Q: The target is the addiction module toxin RelE from Micrococcales: MKPLDFSPLADEKWAYIVEHDRKLAEAIDPVFDRIESGALPGQMFDNHARFTTVRVHGRDEICAVVWEVKDDHLYVVYVGRSPVS

The starting antibody Fv, numbered sequentially along each chain, is: VH: QVQLVQSGAEVKKPGASVKVSCKASGYTLDFYDLSWVRQAPGQGIEWMGWITSKNGNTNYAQKVQGRVTMTTDRSTSTAYMDLRSLRSDDTAVYYCARGAPPRSRNNGSYESMGVWGQGTTVTVSS VL: DVVMTQSPLSLPVTLGQPASISCRSSQSLLNSYGNNLLNWFQQRPGQSPRRLIYKASSRSSGVPDRFSGSGSGTDFTLKISRVEAEDVGFYYCMQNLNGRYTFGGGTKVEIK

Predicted starting complex, target first:
Amino acid sequence: MKPLDFSPLADEKWAYIVEHDRKLAEAIDPVFDRIESGALPGQMFDNHARFTTVRVHGRDEICAVVWEVKDDHLYVVYVGRSPVS
Amino acid sequence: QVQLVQSGAEVKKPGASVKVSCKASGYTLDFYDLSWVRQAPGQGIEWMGWITSKNGNTNYAQKVQGRVTMTTDRSTSTAYMDLRSLRSDDTAVYYCARGAPPRSRNNGSYESMGVWGQGTTVTVSS
Amino acid sequence: DVVMTQSPLSLPVTLGQPASISCRSSQSLLNSYGNNLLNWFQQRPGQSPRRLIYKASSRSSGVPDRFSGSGSGTDFTLKISRVEAEDVGFYYCMQNLNGRYTFGGGTKVEIK
């Protein structure tokens, strides 16, 4: 399928999450796999972006992943705490 | 509390193989590459390669290509470096070091080799 | 592979004085995101290497602020503003631009 790539801000946030919040990283990483394989189409955010939400088991905090579908790759533009929570 | 603990010193003869282990704790092995480097006595540091635990993908330095195999056992959070056809110039201290996360390799370099094992001395002598 | 060249090979310094180590790469280490993928490591006698600086100028956690990194593209510098006795050892630059890491040859810092 199309390879997954990250904006600079999303890449820094993902790296921070992996280093400092293992449980959240473990919850988000399978979401990236499902986006990459095409198993997760996401909800339409606008004409160019899709999103999904992620929760860590046992936490109330909601996180979001936002990505764009490009011609030759999928482009993650946001990962982190959902703005609406 | 991220830690890499390596197996003990080895003495080998030319032509033999050595397998060094590196046990990871305090983090999820799948989220990072694990690199191996070596340092011959009185010499600088030479990168040997890395492995991604999640999918088993490897990238080996040209100088050791064909003689090295890197593996992981995810159930024990342990990485292994197997170096075959040993020569006297393979005498070195071998280190494992935590590399960058695979997904952020293009941009997330702040994780590259921030955590190192204690080193494993391998002596190859006739 | 990217060749990393350090200078000087040996750097005797007086305690309390500044020290400066140069690293040059055979190609630009600036990635498409604007980050220079250059790291600095310290290795004290008998110890494992320790990362001091990443992305050319960012200090690793726990590293004293007397250590600073600068430079861009192909030319990089590690500075120690006031050398202390514990700073004796070897210093290495390392690039990680393409997932194939290469180290500089090292610089020995010694007090005298």

All structures and binding outcomes here are computed, not measured.

Heavy-chain F31 rests on the target's V18, A25, E26 and D29. Heavy-chain R103 lies against target F6, W14 and F32 and salt-bridges D29, D33 and E36. Would dropping F31H+R103Y mean missing a better binder?

A: No, drop it; predicted binding falls sharply, and no reliable pose emerges. Losing arginine's salt bridges is a plausible cause, though either mutation could contribute.

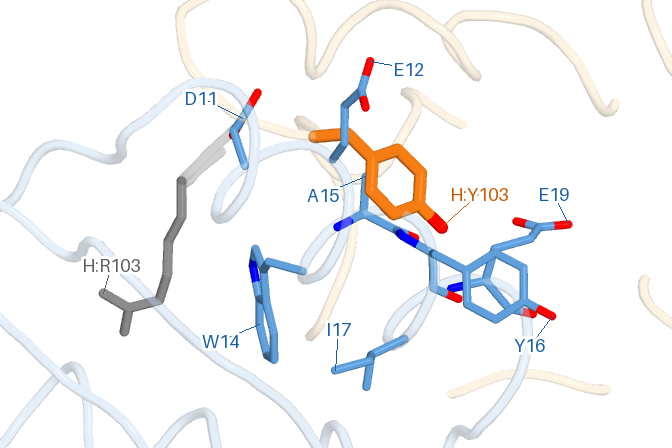
Heavy-chain R103Y overlaid on the earlier pose near W14 and A15, with the old side chain gray, the new orange and target residues blue. Only one of the repeated predictions is pictured each time, with dashes for its possible hydrogen bonds; the discussion ignores those that don't recur across predictions.

Q: Heavy-chain P102 has no stable target contact. Does P102A cost us anything?

A: No, it gains predicted binding and becomes the current lead. The alanine's backbone hydrogen-bonds to target W14 and heavy-chain P101 meets target A15, although light-chain Y33 loses its hydrogen bonds. Replacing proline frees a backbone NH and may let the loop settle closer.

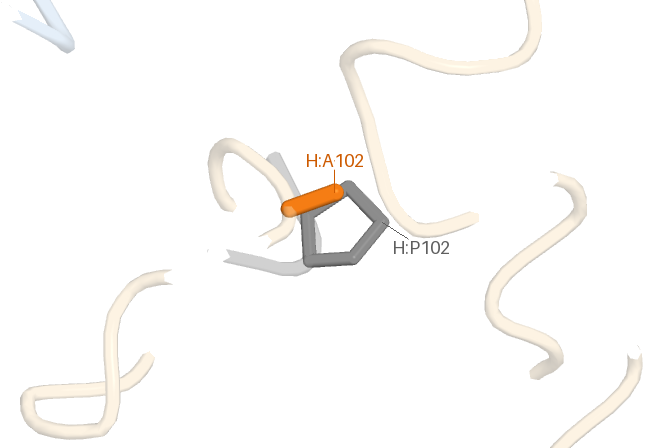
Heavy-chain P102A, with no target residue close enough to draw.

Q: Heavy-chain E111 sits near target E19, and light-chain Y33 touches target P8. How would you classify binding with heavy-chain E111Y + light-chain Y33N?

A: Increased, in the prediction, so this is now the current lead. The new tyrosine covers target A15, Y16, E19 and H20, while the asparagine hydrogen-bonds to target E12 and the P8 backbone. Relieving repulsion between the glutamates probably helps, but the mutations' shares are unknown.

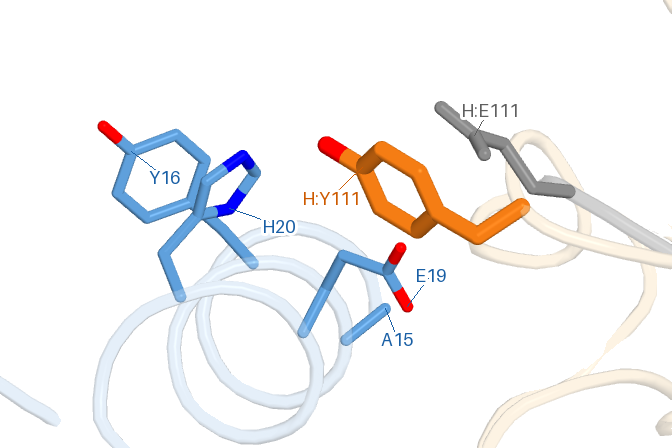
Heavy-chain E111Y beside target A15, Y16, E19 and H20.

Q: Heavy-chain Y27 grazes target R22, and heavy-chain S104 hydrogen-bonds to target D11. Would Y27G+S104R disrupt binding?

A: Yes, modelled binding weakens. Neither new residue holds a contact, and the pose shifts. Despite a new salt bridge from heavy-chain D30 to target R22, hydrogen bonds to target D11, W14, R22 and E26 disappear, which may explain the decline.

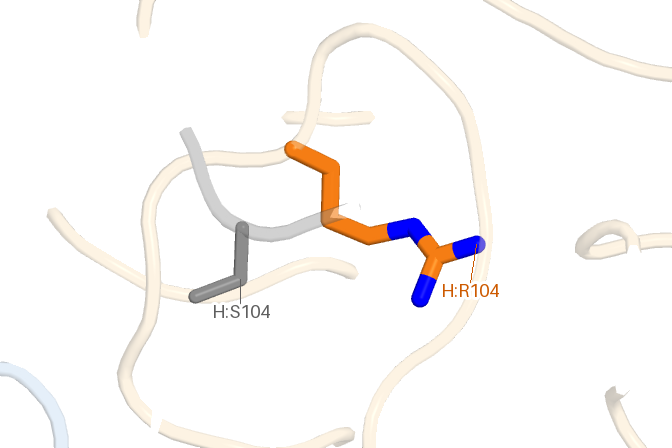
Heavy-chain S104R, with the old binder overlaid on the new pose.

Q: Heavy-chain F31 now contacts target A25, E26 and D29, and light-chain N33 bonds to target P8 and E12. How does heavy-chain F31T + light-chain N33G stack up against the current lead?

A: Behind it on predicted binding. Threonine only brushes target V18, and glycine target P8. Both seem too small to replace the lost contacts.

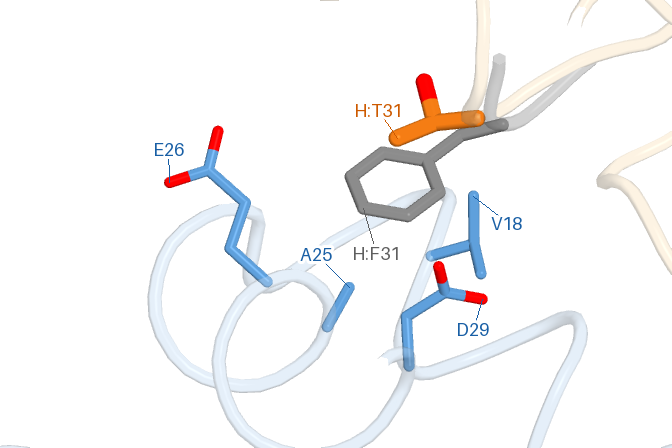
Heavy-chain F31T with target V18, A25, E26 and D29.

Q: Heavy-chain T28 hydrogen-bonds to target R22 and E26, while heavy-chain N106 has no lasting contact. I'm tempted to drop T28R+N106D. Would I miss a better binder?

A: Yes, keep it; it is predicted to bind better and becomes the current lead. Arginine merely skims target R22 and E26, and aspartate target D11. However, heavy-chain N107 gains packing against target P8 and a backbone hydrogen bond to D11, so the benefit may be indirect.

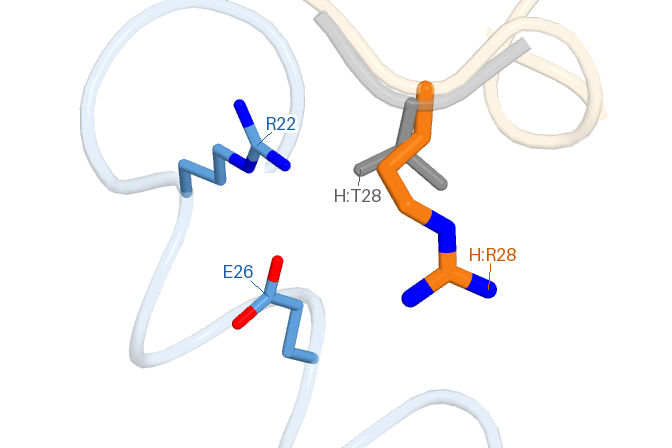
Heavy-chain T28R beside target R22 and E26.

Q: Heavy-chain R105 salt-bridges target D5 and bonds through its backbone to D11; heavy-chain G114 has no stable contact. Does R105L+G114Q cost us anything?

A: Yes, predicted binding drops. Leucine keeps the backbone bond but cannot pair with target D5, a likely penalty. The glutamine finds no target partner, though it could act indirectly.

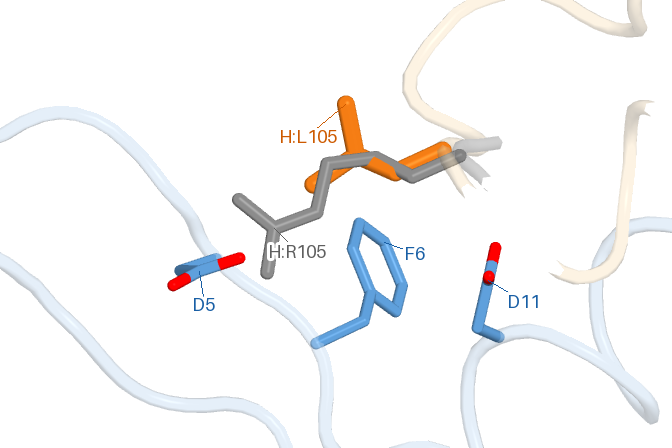
Heavy-chain R105L with target D5, F6 and D11.

Q: Heavy-chain R28 lightly touches target R22 and E26, and heavy-chain G114 remains unengaged. Is binding increased, decreased or unchanged with R28T+G114Q?

A: Decreased, as modelled. Threonine regains its hydrogen bonds, but heavy-chain N107 leaves target P8 and heavy-chain Y110 leaves target E12. Both mutants carrying G114Q fall behind, so the reversion alone cannot be blamed.

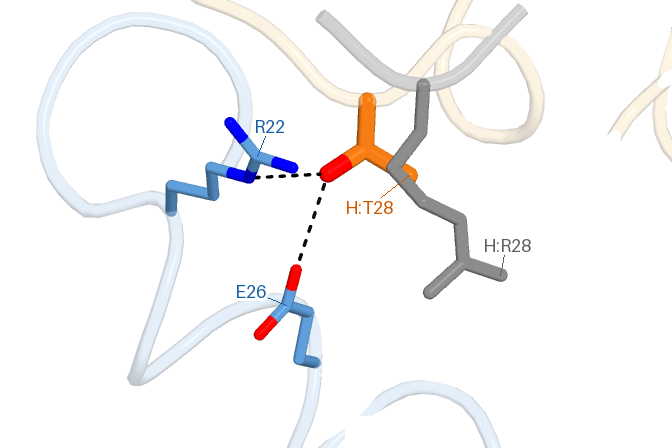
Heavy-chain R28T beside target R22 and E26.

Q: Heavy-chain Y111 covers target A15, Y16, E19 and H20. Would Y111H disrupt binding?

A: Yes, predicted binding suffers badly. Of those contacts, histidine retains only A15. This lone mutation suggests that tyrosine's larger ring is needed to span that stretch of helix.

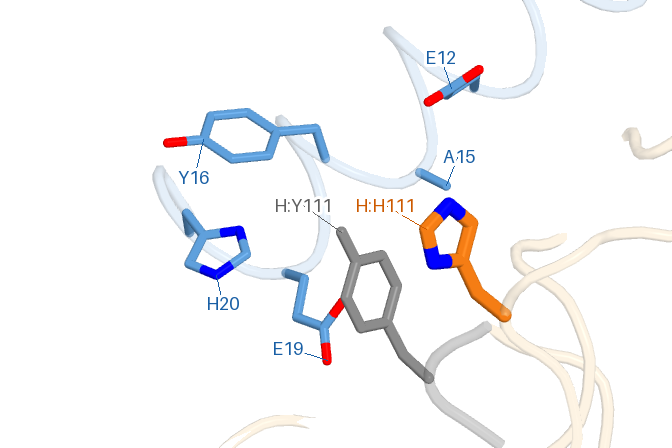
Heavy-chain Y111H with target E12, A15, Y16, E19 and H20.

Q: Heavy-chain K54 salt-bridges target D29 and D33, and heavy-chain N107 contacts target P8 and D11. How does K54H+N107F compare with the current lead?

A: It trails in predicted binding. Phenylalanine adds contact with target E12, but heavy-chain Y110 loses its hold there. The mostly neutral histidine scarcely reaches target D33, and the lost polar contacts probably outweigh the added packing.

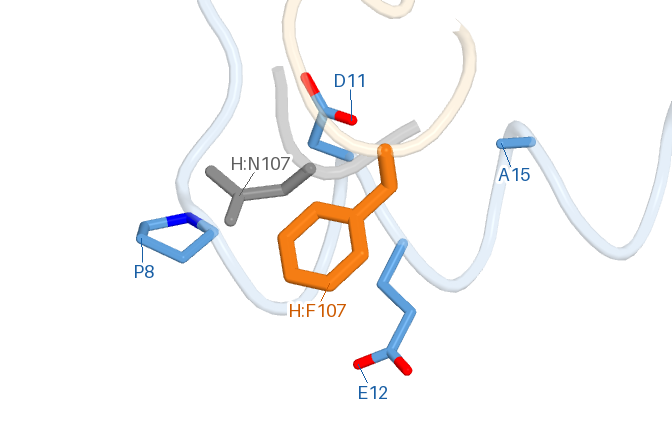
Heavy-chain N107F with target P8, D11, E12 and A15.

Q: Heavy-chain F31 rests on target A25, E26 and D29, and heavy-chain Y111 on the target patch around Y16. Would skipping F31P+Y111M mean missing a better binder?

A: No, skip it; expected binding declines steeply, with no dependable pose to inspect. Removing both rings may strip away packing, and proline could also distort its loop.

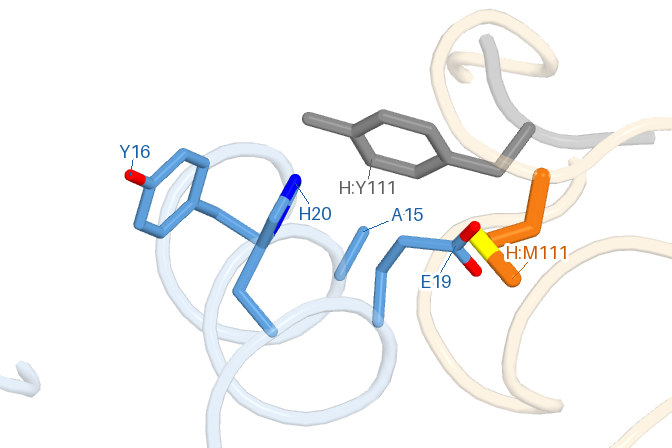
Heavy-chain Y111M overlaid on the earlier pose beside target A15, Y16, E19 and H20.

Q: Heavy-chain Y110 leans on target E12 and hydrogen-bonds to it. Is there a cost to Y110L?

A: Yes, computed binding weakens. Leucine makes no lasting contact, and heavy-chain N107 stops packing against target P8. The glutamate apparently prefers a hydrogen-bond donor, which leucine's side chain lacks.

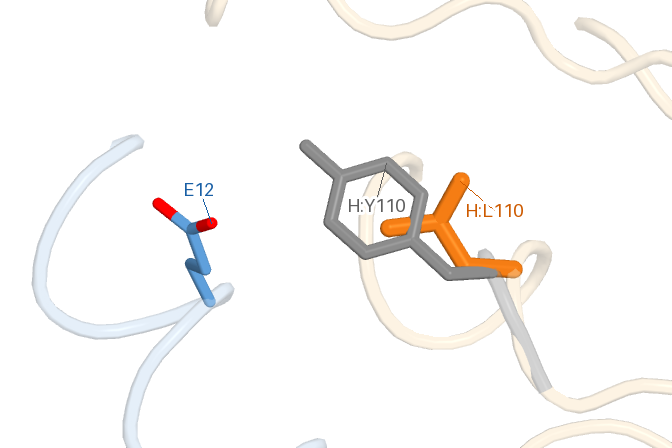
Heavy-chain Y110L beside target E12.

Q: Heavy-chain N107 contacts target P8 and D11, while heavy-chain G108 brushes target D11, E12 and A15. How would you classify N107K+G108W?

A: Predicted binding is greatly decreased. Neither replacement engages the target, light-chain N33 loses its hydrogen bonds, and heavy-chain R103 loses its bridge to target E36. Tryptophan may be too bulky for this part of the loop, though lysine could contribute.

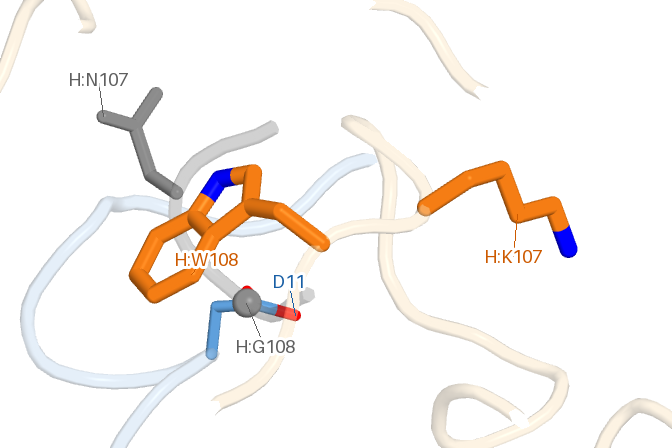
Heavy-chain N107K+G108W near target D11, with the old binder overlaid on the new pose.

Q: Heavy-chain Y32 hydrogen-bonds to target E19 and the V18 backbone, as light-chain N33 does to target E12 and the P8 backbone. Would heavy-chain Y32F + light-chain N33R disrupt binding?

A: Yes, severely, by prediction. Phenylalanine still touches target V18 but lacks the bonding hydroxyl. Arginine keeps the bond to target P8, yet both it and heavy-chain Y110 miss target E12. Losses at either site could matter.

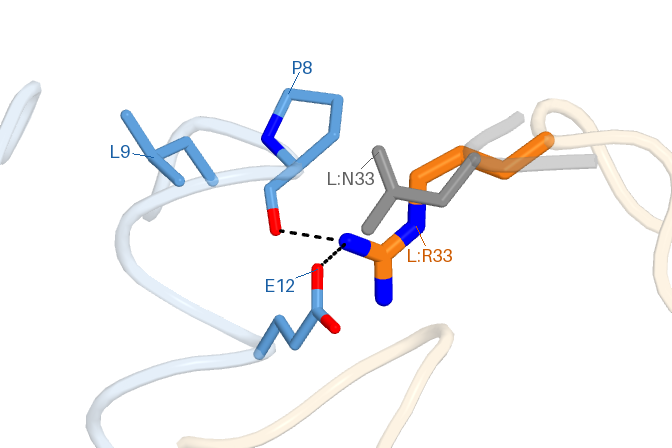
Light-chain N33R with target P8, L9 and E12.

Q: Heavy-chain G26 grazes target R22, and heavy-chain G108 skims target D11, E12 and A15. Where does G26Y+G108R stand against the current lead?

A: Far behind in modelled binding. The tyrosine's backbone bonds to target R22, but arginine finds no partner, and salt bridges to target D5 and E36 vanish. This again hints that heavy-chain position 108 needs to stay small, without isolating it.

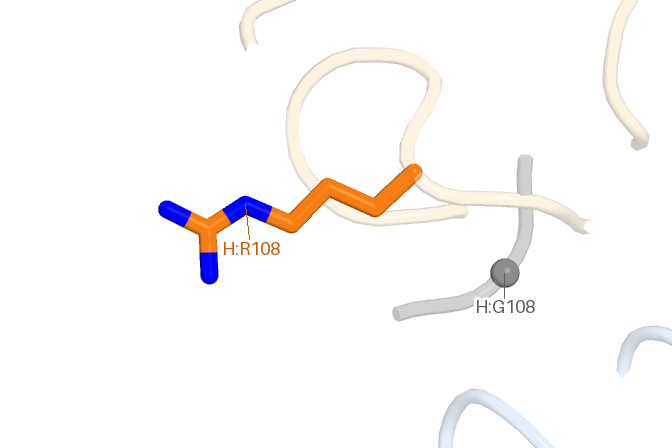
Heavy-chain G108R, with the old binder overlaid on the new pose.

Q: Heavy-chain R103 touches the target's aromatic F6, W14 and F32 and acidic D29, D33 and E36. If I drop R103I, do I miss a better binder?

A: No, predicted binding falls sharply, leaving no trustworthy pose. The site probably needs both arginine's long stem for the rings and its positive tip for the acids. Isoleucine is short and uncharged.

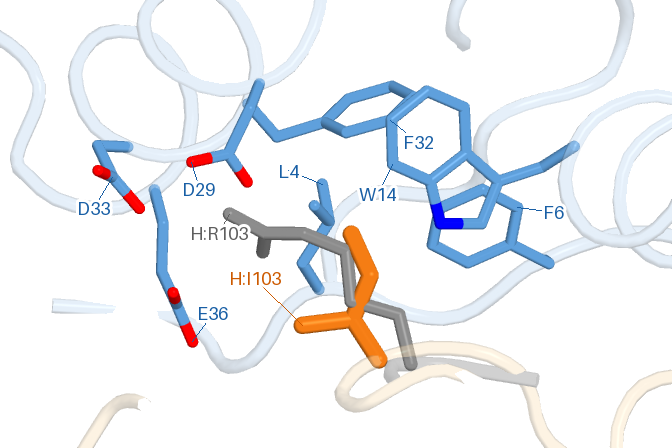
Heavy-chain R103I among target F6, W14, D29, F32, D33 and E36.

Q: Heavy-chain Y27 makes only glancing contact with target R22. Does Y27L cost anything?

A: Yes, predicted binding declines. Leucine grazes the same residue, so the contacts do not explain the result.

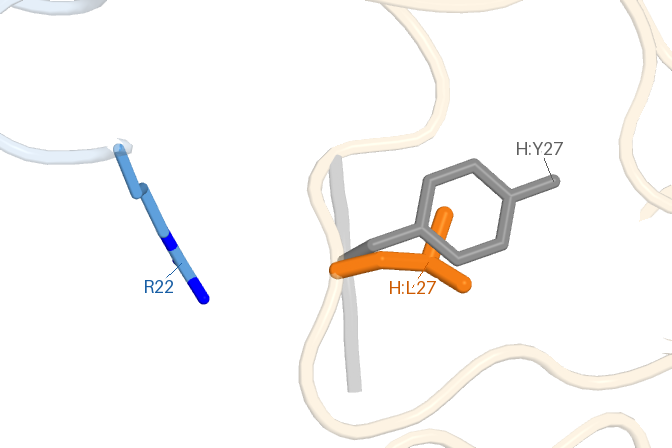
Heavy-chain Y27L beside target R22.

Q: Heavy-chain R28 skims target R22 and E26, and light-chain N33 bonds to target P8 and E12. Would heavy-chain R28T + light-chain N33R disrupt binding?

A: Yes, the predicted loss is large. Threonine makes only faint contact. The new arginine salt-bridges target D11 but lacks asparagine's hydrogen bonds, and heavy-chain Y110 loses target E12. Both mutants with light-chain N33R lose these E12 contacts, suggesting that arginine unsettles this region.

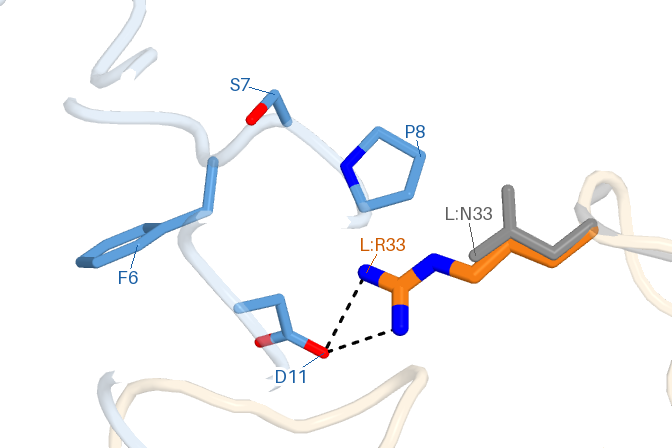
Light-chain N33R near target P8 and D11, with the old binder overlaid on the new pose.

Q: Which design comes out best overall?

A: The one carrying heavy-chain T28R+P102A+N106D+E111Y and light-chain Y33N, which has a confidently modelled interface and is predicted to bind far better than the start: VH: QVQLVQSGAEVKKPGASVKVSCKASGYRLDFYDLSWVRQAPGQGIEWMGWITSKNGNTNYAQKVQGRVTMTTDRSTSTAYMDLRSLRSDDTAVYYCARGAPARSRDNGSYYSMGVWGQGTTVTVSS VL: DVVMTQSPLSLPVTLGQPASISCRSSQSLLNSNGNNLLNWFQQRPGQSPRRLIYKASSRSSGVPDRFSGSGSGTDFTLKISRVEAEDVGFYYCMQNLNGRYTFGGGTKVEIK

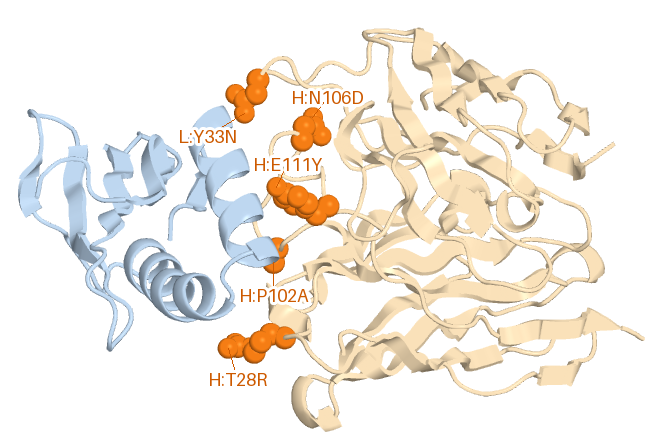
The final complex, with the target pale blue, the binder pale orange and side chains that differ from the start as orange spheres.

Q: What does this target want from a binder?

A: The predictions favor positive charges aimed at particular acids: heavy-chain R103 at the target's aromatic patch beside D29, D33 and E36, heavy-chain K54 at target D29 and D33, heavy-chain R98 at target E19, and heavy-chain R105 at target D5.

They also favor rings against the target's helices, most clearly heavy-chain Y111 and probably heavy-chain F31 and Y32. Target E12 appears best served by neutral hydrogen-bond donors, such as heavy-chain Y110 and light-chain N33. In the long heavy-chain loop, alanine beats proline at 102, and glycine looks safest at 108.

Avoid an acid facing target E19, smaller replacements for these anchors, and bulk at heavy-chain 108. An acidic target does not welcome arginine everywhere: mutants placing it at heavy-chain 104 or 108 or light-chain 33, each alongside another mutation, are all predicted to bind worse.